# Designing a nanobody against a phenazine biosynthesis protein

The target is a phenazine biosynthesis protein from Stackebrandtia, or possibly one domain of it.

Target sequence: MTHPSPRQVWEACVNAAITGDIAAQTAFYAEDAVLEFPFLFADGLPNRFEGRAAIGEFFAAMQSGVGATGVRVDRENSTLTLHDTTDPEVLIAEIELAVEPAGTSRYVQVVRVRDGQIVSMRDYFAGAVTGIVTGILREAR

Starting nanobody: EVQLVESGGGLVQAGGSLRLSCVASGITLRKRLLAWYRQPPGNERDWVATIVNGITLYADSVKGRFTVSRDNAKNTLYLQMNSLEPEDTATYYCWDTKDDIWGQGTLVTVSS

Predicted complex (target, then binder):
């Protein structure tokens, strides 16, 4: 049985995120998917979200919170590089995100896609992005 | 009870067109990730197309010839198939990923 490739799924999910389409972004995750932020160490804040419902709530909080910050992504100066691995389910994405006014952030995602759905997203962000995400999570609590 | 019912299959000559429908009951298709798959005779199911809101994905073998779409008011998923080839002969299924539900399928036969 064939399915959409991990590259197709990841790219479509990113497109949904960029356009602010939370329903589409969330729908690419499996029902029992896990979203993790391995570099997020902030007191009282979660760095692991289990299940499509919790992941969707996180995305909605980020969309609302990012809008309130005035932070803007400079797409022309941002890059996304995908690497296949020897595991056909696993991708590694290198992300260089140009964000005004905060500057450039570099981070990595390790993504497992099974049967056309994201089952594991490990998003290794740090720096200015950590501050934005933690700020939003504190307000959403 | 949740059901997906495909229709619109039939016999068509190569180069022809068909539109398949998948009508849902018991669920609302809006905002769902939906897909078309096909099973050629004696083979496994192959992915054809995916739609979620305005995002569409296509298998390389059908890109440019097939179009997936949705009518939320009619709770119906469509697959417009143009420039049909004998290799497109298969039973076509719609699939709802959220509930992991398949329709019964509709047979498309493309004659040379």
């Amino acid at each position: 049985m064939t399915h959409p490739s991990p590259r197709q799924v990841w790219e479509a999910c990113v497109n949904a995120a960029i356009t602010g389409d939370i329903a589409a972004q969330t729908a690419f995750y499996a029902e029992d998917a896990v979203l993790e932020f391995p570099f997020l160490f902030a007191d009282g804040l979660p760095n692991r979200f289990e299940g499509r419902a919790a992941i969707g709530e996180f995305f909605a909080a980020m969309q609302s919170g990012v809008g309130a910050t005035g932070v803007r992504v400079d797409r022309e100066n941002s890059t996304l590089t995908l690497h296949d691995t020897t595991d056909p389910e696993v991708l590694i994405a290198e992300i260089e995100l140009a964000v005004e006014p905060a500057g450039t952030s570099r981070y990595v995602q390790v993504v497992r896609v099974r049967d056309g759905q994201i089952v594991s997203m490990r998003d290794y962000f740090a720096g200015a992005v950590t501050g934005i995400v933690t700020g939003i999570l504190r307000e959403a609590r | 009870e949740v059901q997906l019912v495909e229709s619109g299959g039939g016999l068509v000559q190569a180069g022809g067109s068909l539109r398949l429908s998948c009508v849902a009951s018991g669920i609302t298709l809006r905002k769902r990730l939906l897909a078309w798959y096909r099973q050629p005779p004696g083979n496994e199911r192959d992915w054809v197309a995916t739609i979620v809101n305005g995002i569409t994905l296509y298998a390389d073998s059908v890109k440019g010839r097939f179009t997936v779409s949705r009518d939320n008011a009619k709770n119906t998923l469509y697959l417009q198939m143009n420039s049909l080839e004998p290799e497109d002969t298969a039973t076509y299924y719609c699939w709802d990923t959220k509930d992991d539900i398949w329709g019964q399928g509709t047979l498309v036969t493309v004659s040379s």

The site includes the target's N-terminal loop, M1 to P4, and an alanine-rich helical surface around F28. The binder's framework meets the loop, while its variable loops CDR1 and CDR2 meet the helices. Numbering is sequential along each chain and follows no antibody scheme. All structures and binding outcomes here are computational predictions, not measurements.

Each candidate mutates the binder, starting from the best design so far, and is compared with that design.

## V to L at position 52, T to P at position 97

The binder's V52, in CDR2, rests against target A24 and F28, while its T97, in CDR3, grazes target R52 and Q117. What do leucine and proline do here?

The candidate ranks far lower and has no reliable pose. Leucine may crowd the helix or proline may distort CDR3, but their effects cannot be separated.

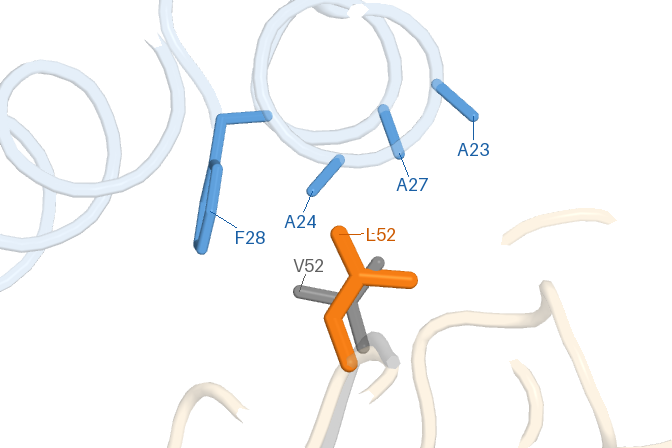
V to L at position 52 near target A24 and F28, with the old side chain gray, the new one orange and target residues blue. These views use one predicted model apiece and draw its polar contacts as dashes; the discussion ignores those that don't recur across predictions.

## I to V at position 55

The binder's I55, in CDR2, touches target A16. Does removing a carbon matter?

The modelled interaction gets weaker. Valine meets target A12 and F28 instead of A16, suggesting that isoleucine's extra reach fills this nonpolar patch better.

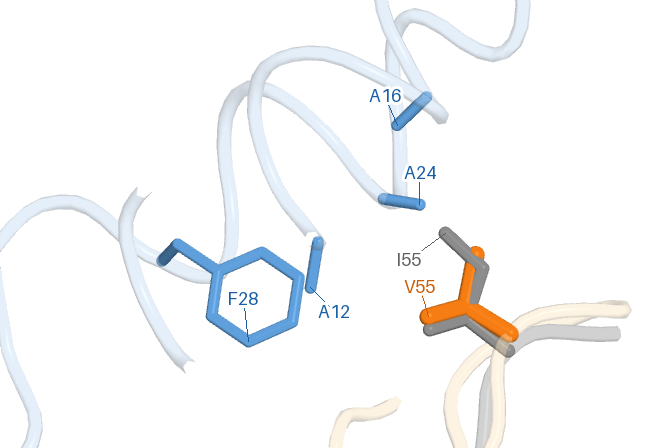
I to V at position 55, with target A12, A16 and F28.

## N to S at position 53, I to V at position 55

In CDR2, the binder's N53 lies against target D21 and hydrogen-bonds to it, and its I55 meets target A16. What if both shrink?

This candidate ranks lower. Serine keeps the hydrogen bond, valine shifts to target A12, and binder L57 gains contact with target Q8. Valine is the likely cause, since it also lowers the ranking alone.

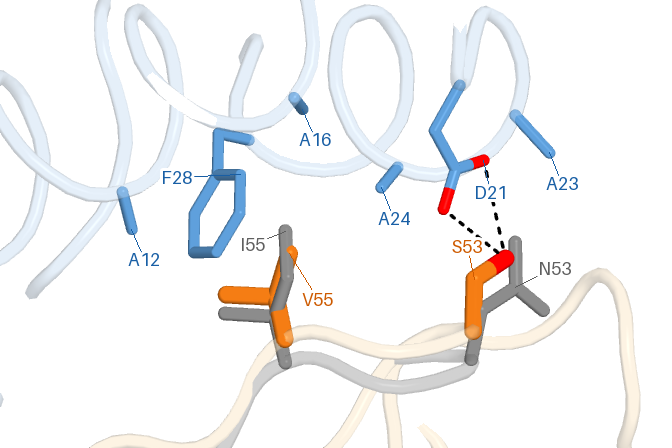
N to S at position 53 and I to V at position 55, with target A12, A16 and D21.

## V to Y at position 52, N to W at position 53, K to W at position 98

The binder's V52 meets target A24 and F28, its N53 bonds to target D21, and its K98, in CDR3, brushes target R52. How do aromatic replacements fare?

They rank far lower, with no dependable placement on the target. The rings may overfill the space beside CDR2, though no single mutation can be blamed.

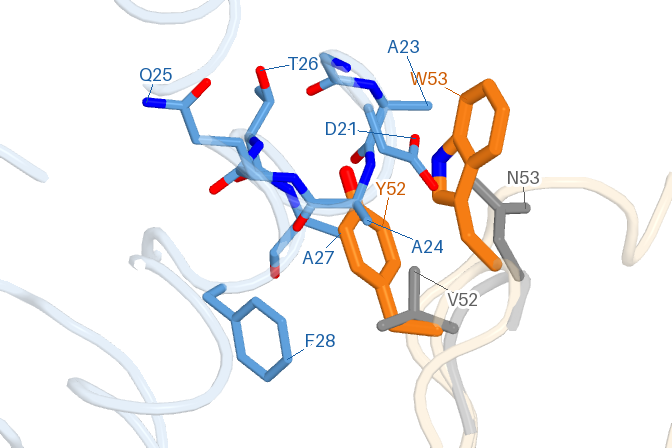
V to Y at position 52 and N to W at position 53, overlaid on the earlier pose near target D21, A24 and F28.

## N to S at position 53

The binder's N53 both touches and hydrogen-bonds to target D21. What does serine do alone?

The ranking hardly moves, and the starting design stays. Serine loses the packing but keeps the hydrogen bond, so a small donor appears sufficient beside this acidic residue.

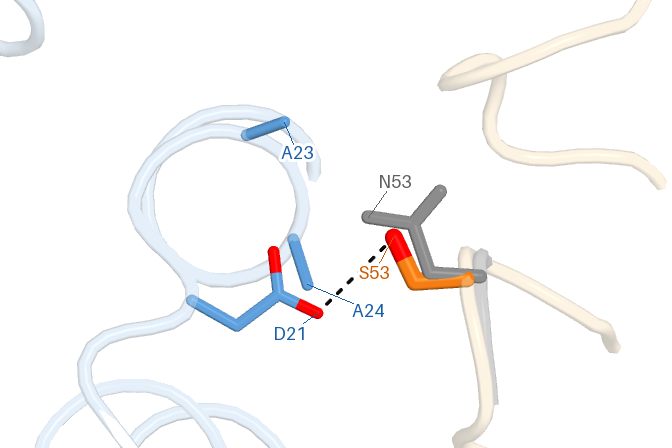
N to S at position 53, with target D21, A23 and A24.

## N to W at position 53, I to M at position 55, Y to Q at position 58

The binder's N53 bonds to target D21, its I55 touches target A16, and its Y58 skims target Q8. How does CDR2 respond to these mutations?

The modelled interaction gets much weaker, and the pose is uncertain. Tryptophan may be too bulky beside target D21, but the other mutations could also contribute.

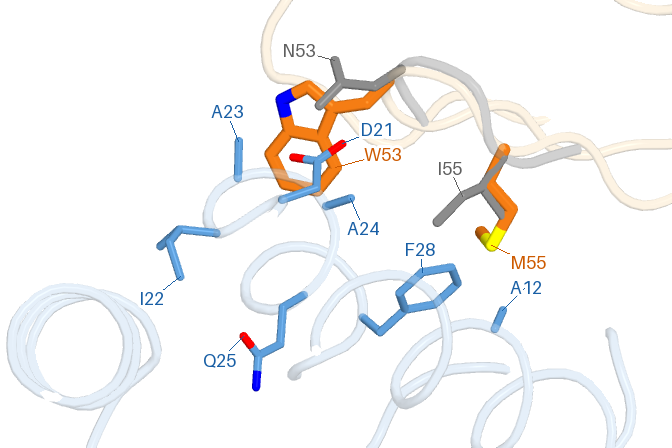
N to W at position 53 and I to M at position 55, overlaid on the earlier pose near target A12, D21 and F28.

## K to W at position 98

The binder's K98 only just reaches target R52. What does tryptophan do alone?

The candidate ranks higher and becomes the best design so far. Tryptophan lies against target A27 and R52 and hydrogen-bonds to the A27 backbone. An aromatic face probably suits the positive arginine better than a like-charged lysine does.

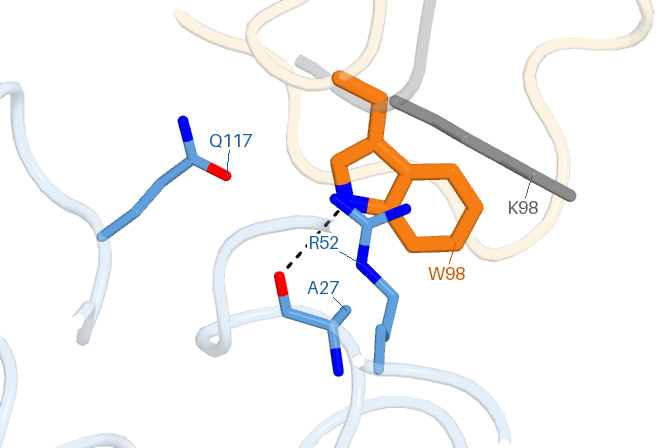
K to W at position 98, with target A27, R52 and Q117.

## K to N at position 31, T to S at position 97

The binder's K31, in CDR1, contacts target A23, and its T97 grazes target Q117. What follows from smaller polar residues?

The modelled interaction gets much stronger, and both mutations carry forward. The new residues keep the same contacts, while binder E44 and N53 lose some packing and binder W98 loses its hydrogen bond. The contacts do not explain the gain, and neither mutation can be credited alone.

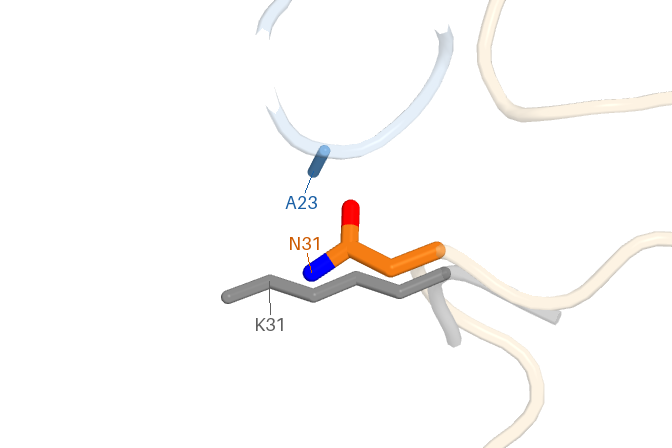
K to N at position 31, beside target A23.

## S to Q at position 97

The binder's S97 scarcely reaches target Q117. Does a longer side chain change things?

The ranking is about level, so serine stays. Glutamine touches target Q117 and hydrogen-bonds to it and to the target's D115 backbone, and further contacts appear elsewhere. The new bonds may only repay the cost of shedding water and immobilizing a flexible side chain.

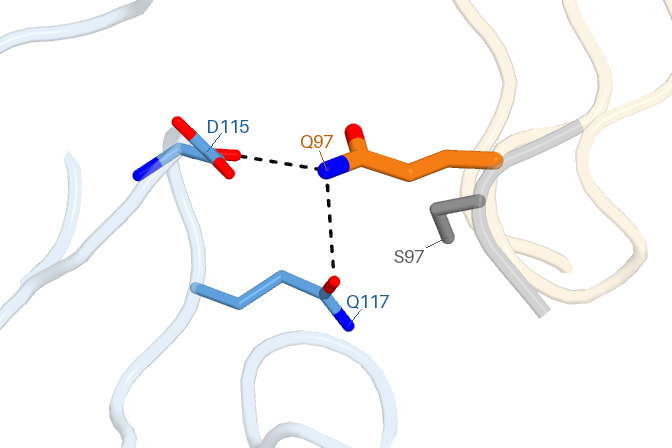
S to Q at position 97, with target D115 and Q117.

## L to E at position 33, V to P at position 52

The binder's L33, in CDR1, rests on target F28, and its V52 meets target A24 and F28. How do glutamate and proline compare?

They rank far lower, and no trustworthy pose emerges. Burying a charge beside phenylalanine is probably costly, and proline may also reshape CDR2.

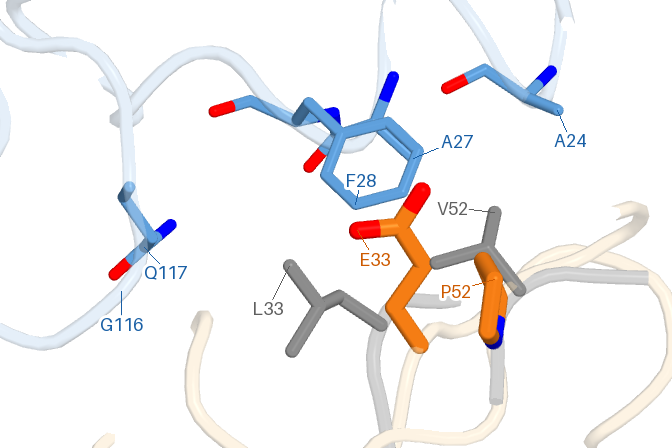
L to E at position 33 and V to P at position 52, overlaid on the earlier pose near target A24, A27 and F28.

## T to E at position 56

The binder's T56, in CDR2, has no lasting target contact. What does a negative charge do?

The modelled interaction is essentially unchanged, and threonine stays. Binder S97 gains packing against target Q117, but glutamate itself finds no steady partner, which probably explains the tolerance.

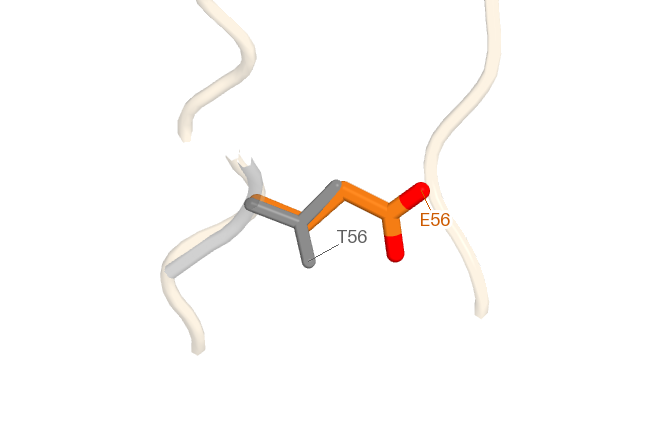
T to E at position 56, with no target residue near enough to draw.

## N to T at position 31, L to T at position 33, L to G at position 57

The binder's N31 touches target A23, its L33 meets target F28, and its L57, in CDR2, covers target Q8 and A12. What happens when all are replaced?

The candidate ranks far lower and cannot be placed reliably. Losing both leucines plausibly removes important nonpolar surface, although no mutation is isolated.

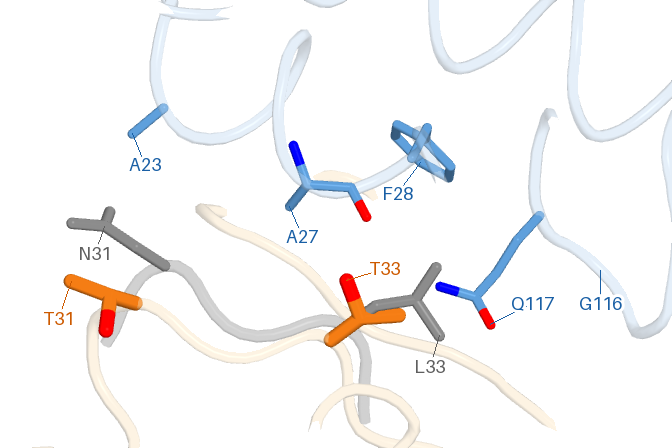
N to T at position 31 and L to T at position 33, overlaid on the earlier pose near target A23, A27 and F28.

## L to H at position 33, N to E at position 53

The binder's L33 contacts target F28, and its N53 bonds to target D21. How do histidine and glutamate fare?

A much weaker modelled interaction results. Histidine touches target F28 and Q117 and bonds to the target's G116 backbone. Glutamate leaves target D21 for A23 and A24, and binder N31 loses target A23. Repulsion between the acids is plausible, though histidine may share the blame.

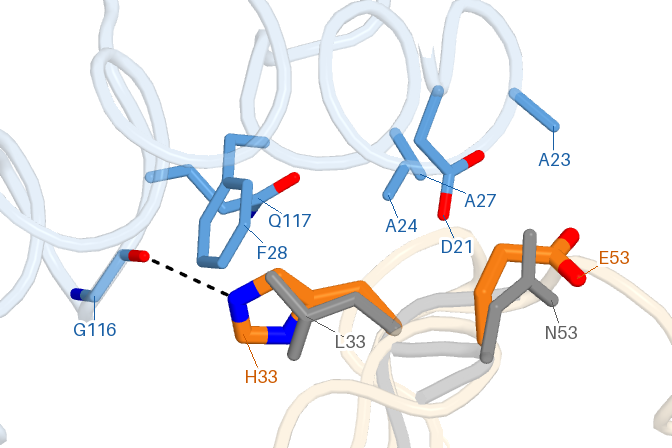
L to H at position 33 and N to E at position 53, with target D21, F28 and G116.

## N to G at position 31, L to Y at position 33, S to K at position 97

The binder's N31 meets target A23, its L33 meets target F28, and its S97 brushes target Q117. Where does this combination rank?

It ranks lower. Tyrosine keeps target F28, and tyrosine and lysine both touch target Q117 and bond to the nearby backbone. Glycine loses target A23, however, and the framework loses some packing on target M1 and H3. These losses may outweigh the additions.

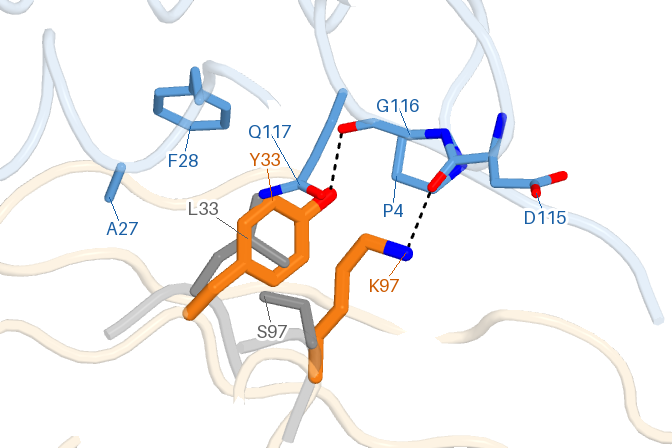
L to Y at position 33 and S to K at position 97, with target F28, D115, G116 and Q117.

## R to S at position 30, S to Q at position 97, W to K at position 98

The binder's R30, in CDR1, has no steady target partner, its S97 grazes target Q117, and its W98 lies against target A27 and R52. What is the combined effect?

The candidate ranks higher and becomes the best design so far. Serine makes no lasting contact and lysine only skims target R52, but glutamine hydrogen-bonds to target Q117 and the A27 backbone. Binder N53 regains packing on target D21, and binder L57 reaches target F28.

Glutamine alone makes little difference beside tryptophan, so removing the ring may open its way to target A27. An effect of removing the arginine cannot be excluded.

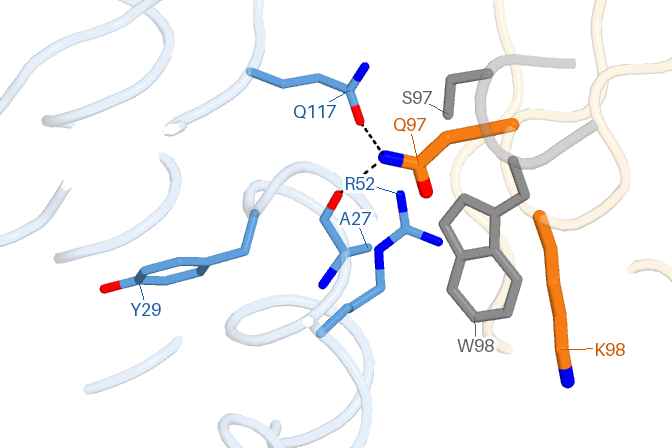
S to Q at position 97 and W to K at position 98, with target A27, R52 and Q117.

## L to F at position 33, I to A at position 55, L to Y at position 57

These binder residues all touch target F28. The binder's L33 also meets target A27, its I55 target A16, and its L57 target Q8 and A12. What does redistributing their bulk do?

The modelled interaction gets much weaker. Phenylalanine keeps leucine's partners, but alanine loses steady contact and tyrosine loses target Q8, as does the backbone of binder Y58. A gap at position 55 alongside larger rings may spoil the fit.

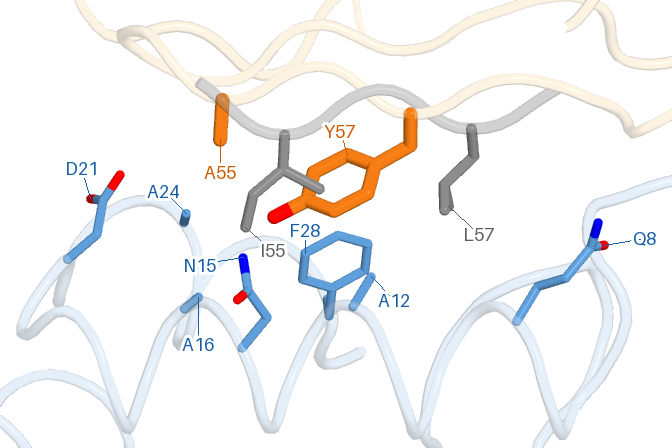
I to A at position 55 and L to Y at position 57, with target Q8, A12, A16 and F28.

## V to L at position 52

The binder's V52 sits against target A24 and F28. What does an extra carbon do on its own?

The candidate ranks far lower. Leucine keeps the same partners, but binder N53 loses packing on target D21 and binder L57 loses target F28. The larger side chain probably pushes its CDR2 neighbors away from the surface.

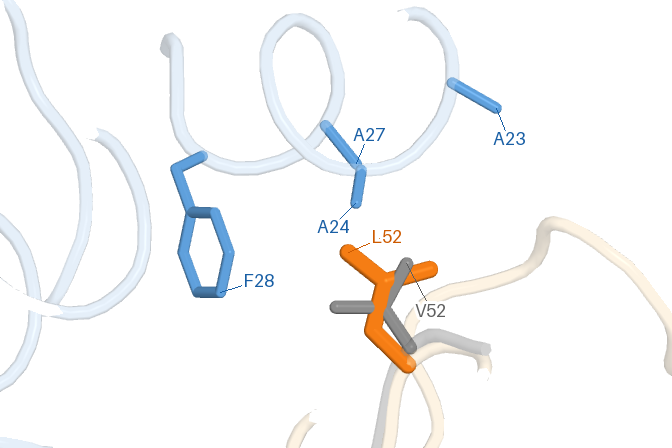
V to L at position 52, with target A23, A24, A27 and F28.

## R to S at position 30, K to N at position 31, T to Q at position 97

The overall best design carries these net mutations, with lysine restored at position 98. It ranks far higher than the start, and its interface is predicted with confidence.

Final sequence: EVQLVESGGGLVQAGGSLRLSCVASGITLSNRLLAWYRQPPGNERDWVATIVNGITLYADSVKGRFTVSRDNAKNTLYLQMNSLEPEDTATYYCWDQKDDIWGQGTLVTVSS

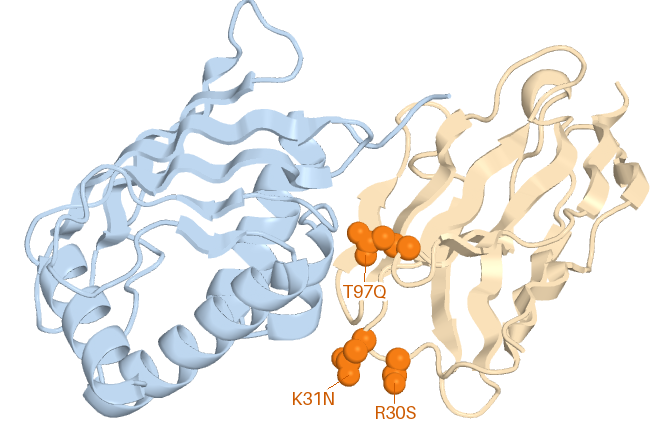
The final complex, with the target pale blue, the binder pale orange and side chains that differ from the start as orange spheres.

## What this target wants from a binder

The predictions favor closely fitted aliphatic side chains around target F28 and the nearby alanines: binder L33, V52, I55 and L57. Single mutations support valine over leucine at 52 and isoleucine over valine at 55, while the case for both leucines rests on combined mutations. Binder Y37, E44 to W47 and W102 hold the target's N-terminal end in the model, though no candidate tests them.

At the edges, the predictions favor neutral polar residues on the binder: asparagine or serine at 53 facing target D21 and, in the best combination, N31 against target A23 and Q97 bridging target A27 and Q117. Tryptophan at 98 helps in one setting but is dispensable in another.

The predictions argue against extra bulk at binder position 52 and shortening at 55. More tentatively, they disfavor tryptophan at 53, acids facing target D21 or F28, and proline at 52 or 97. Extra hydrogen bonds alone do not ensure a stronger modelled interaction, so the nonpolar fit is the first thing to preserve.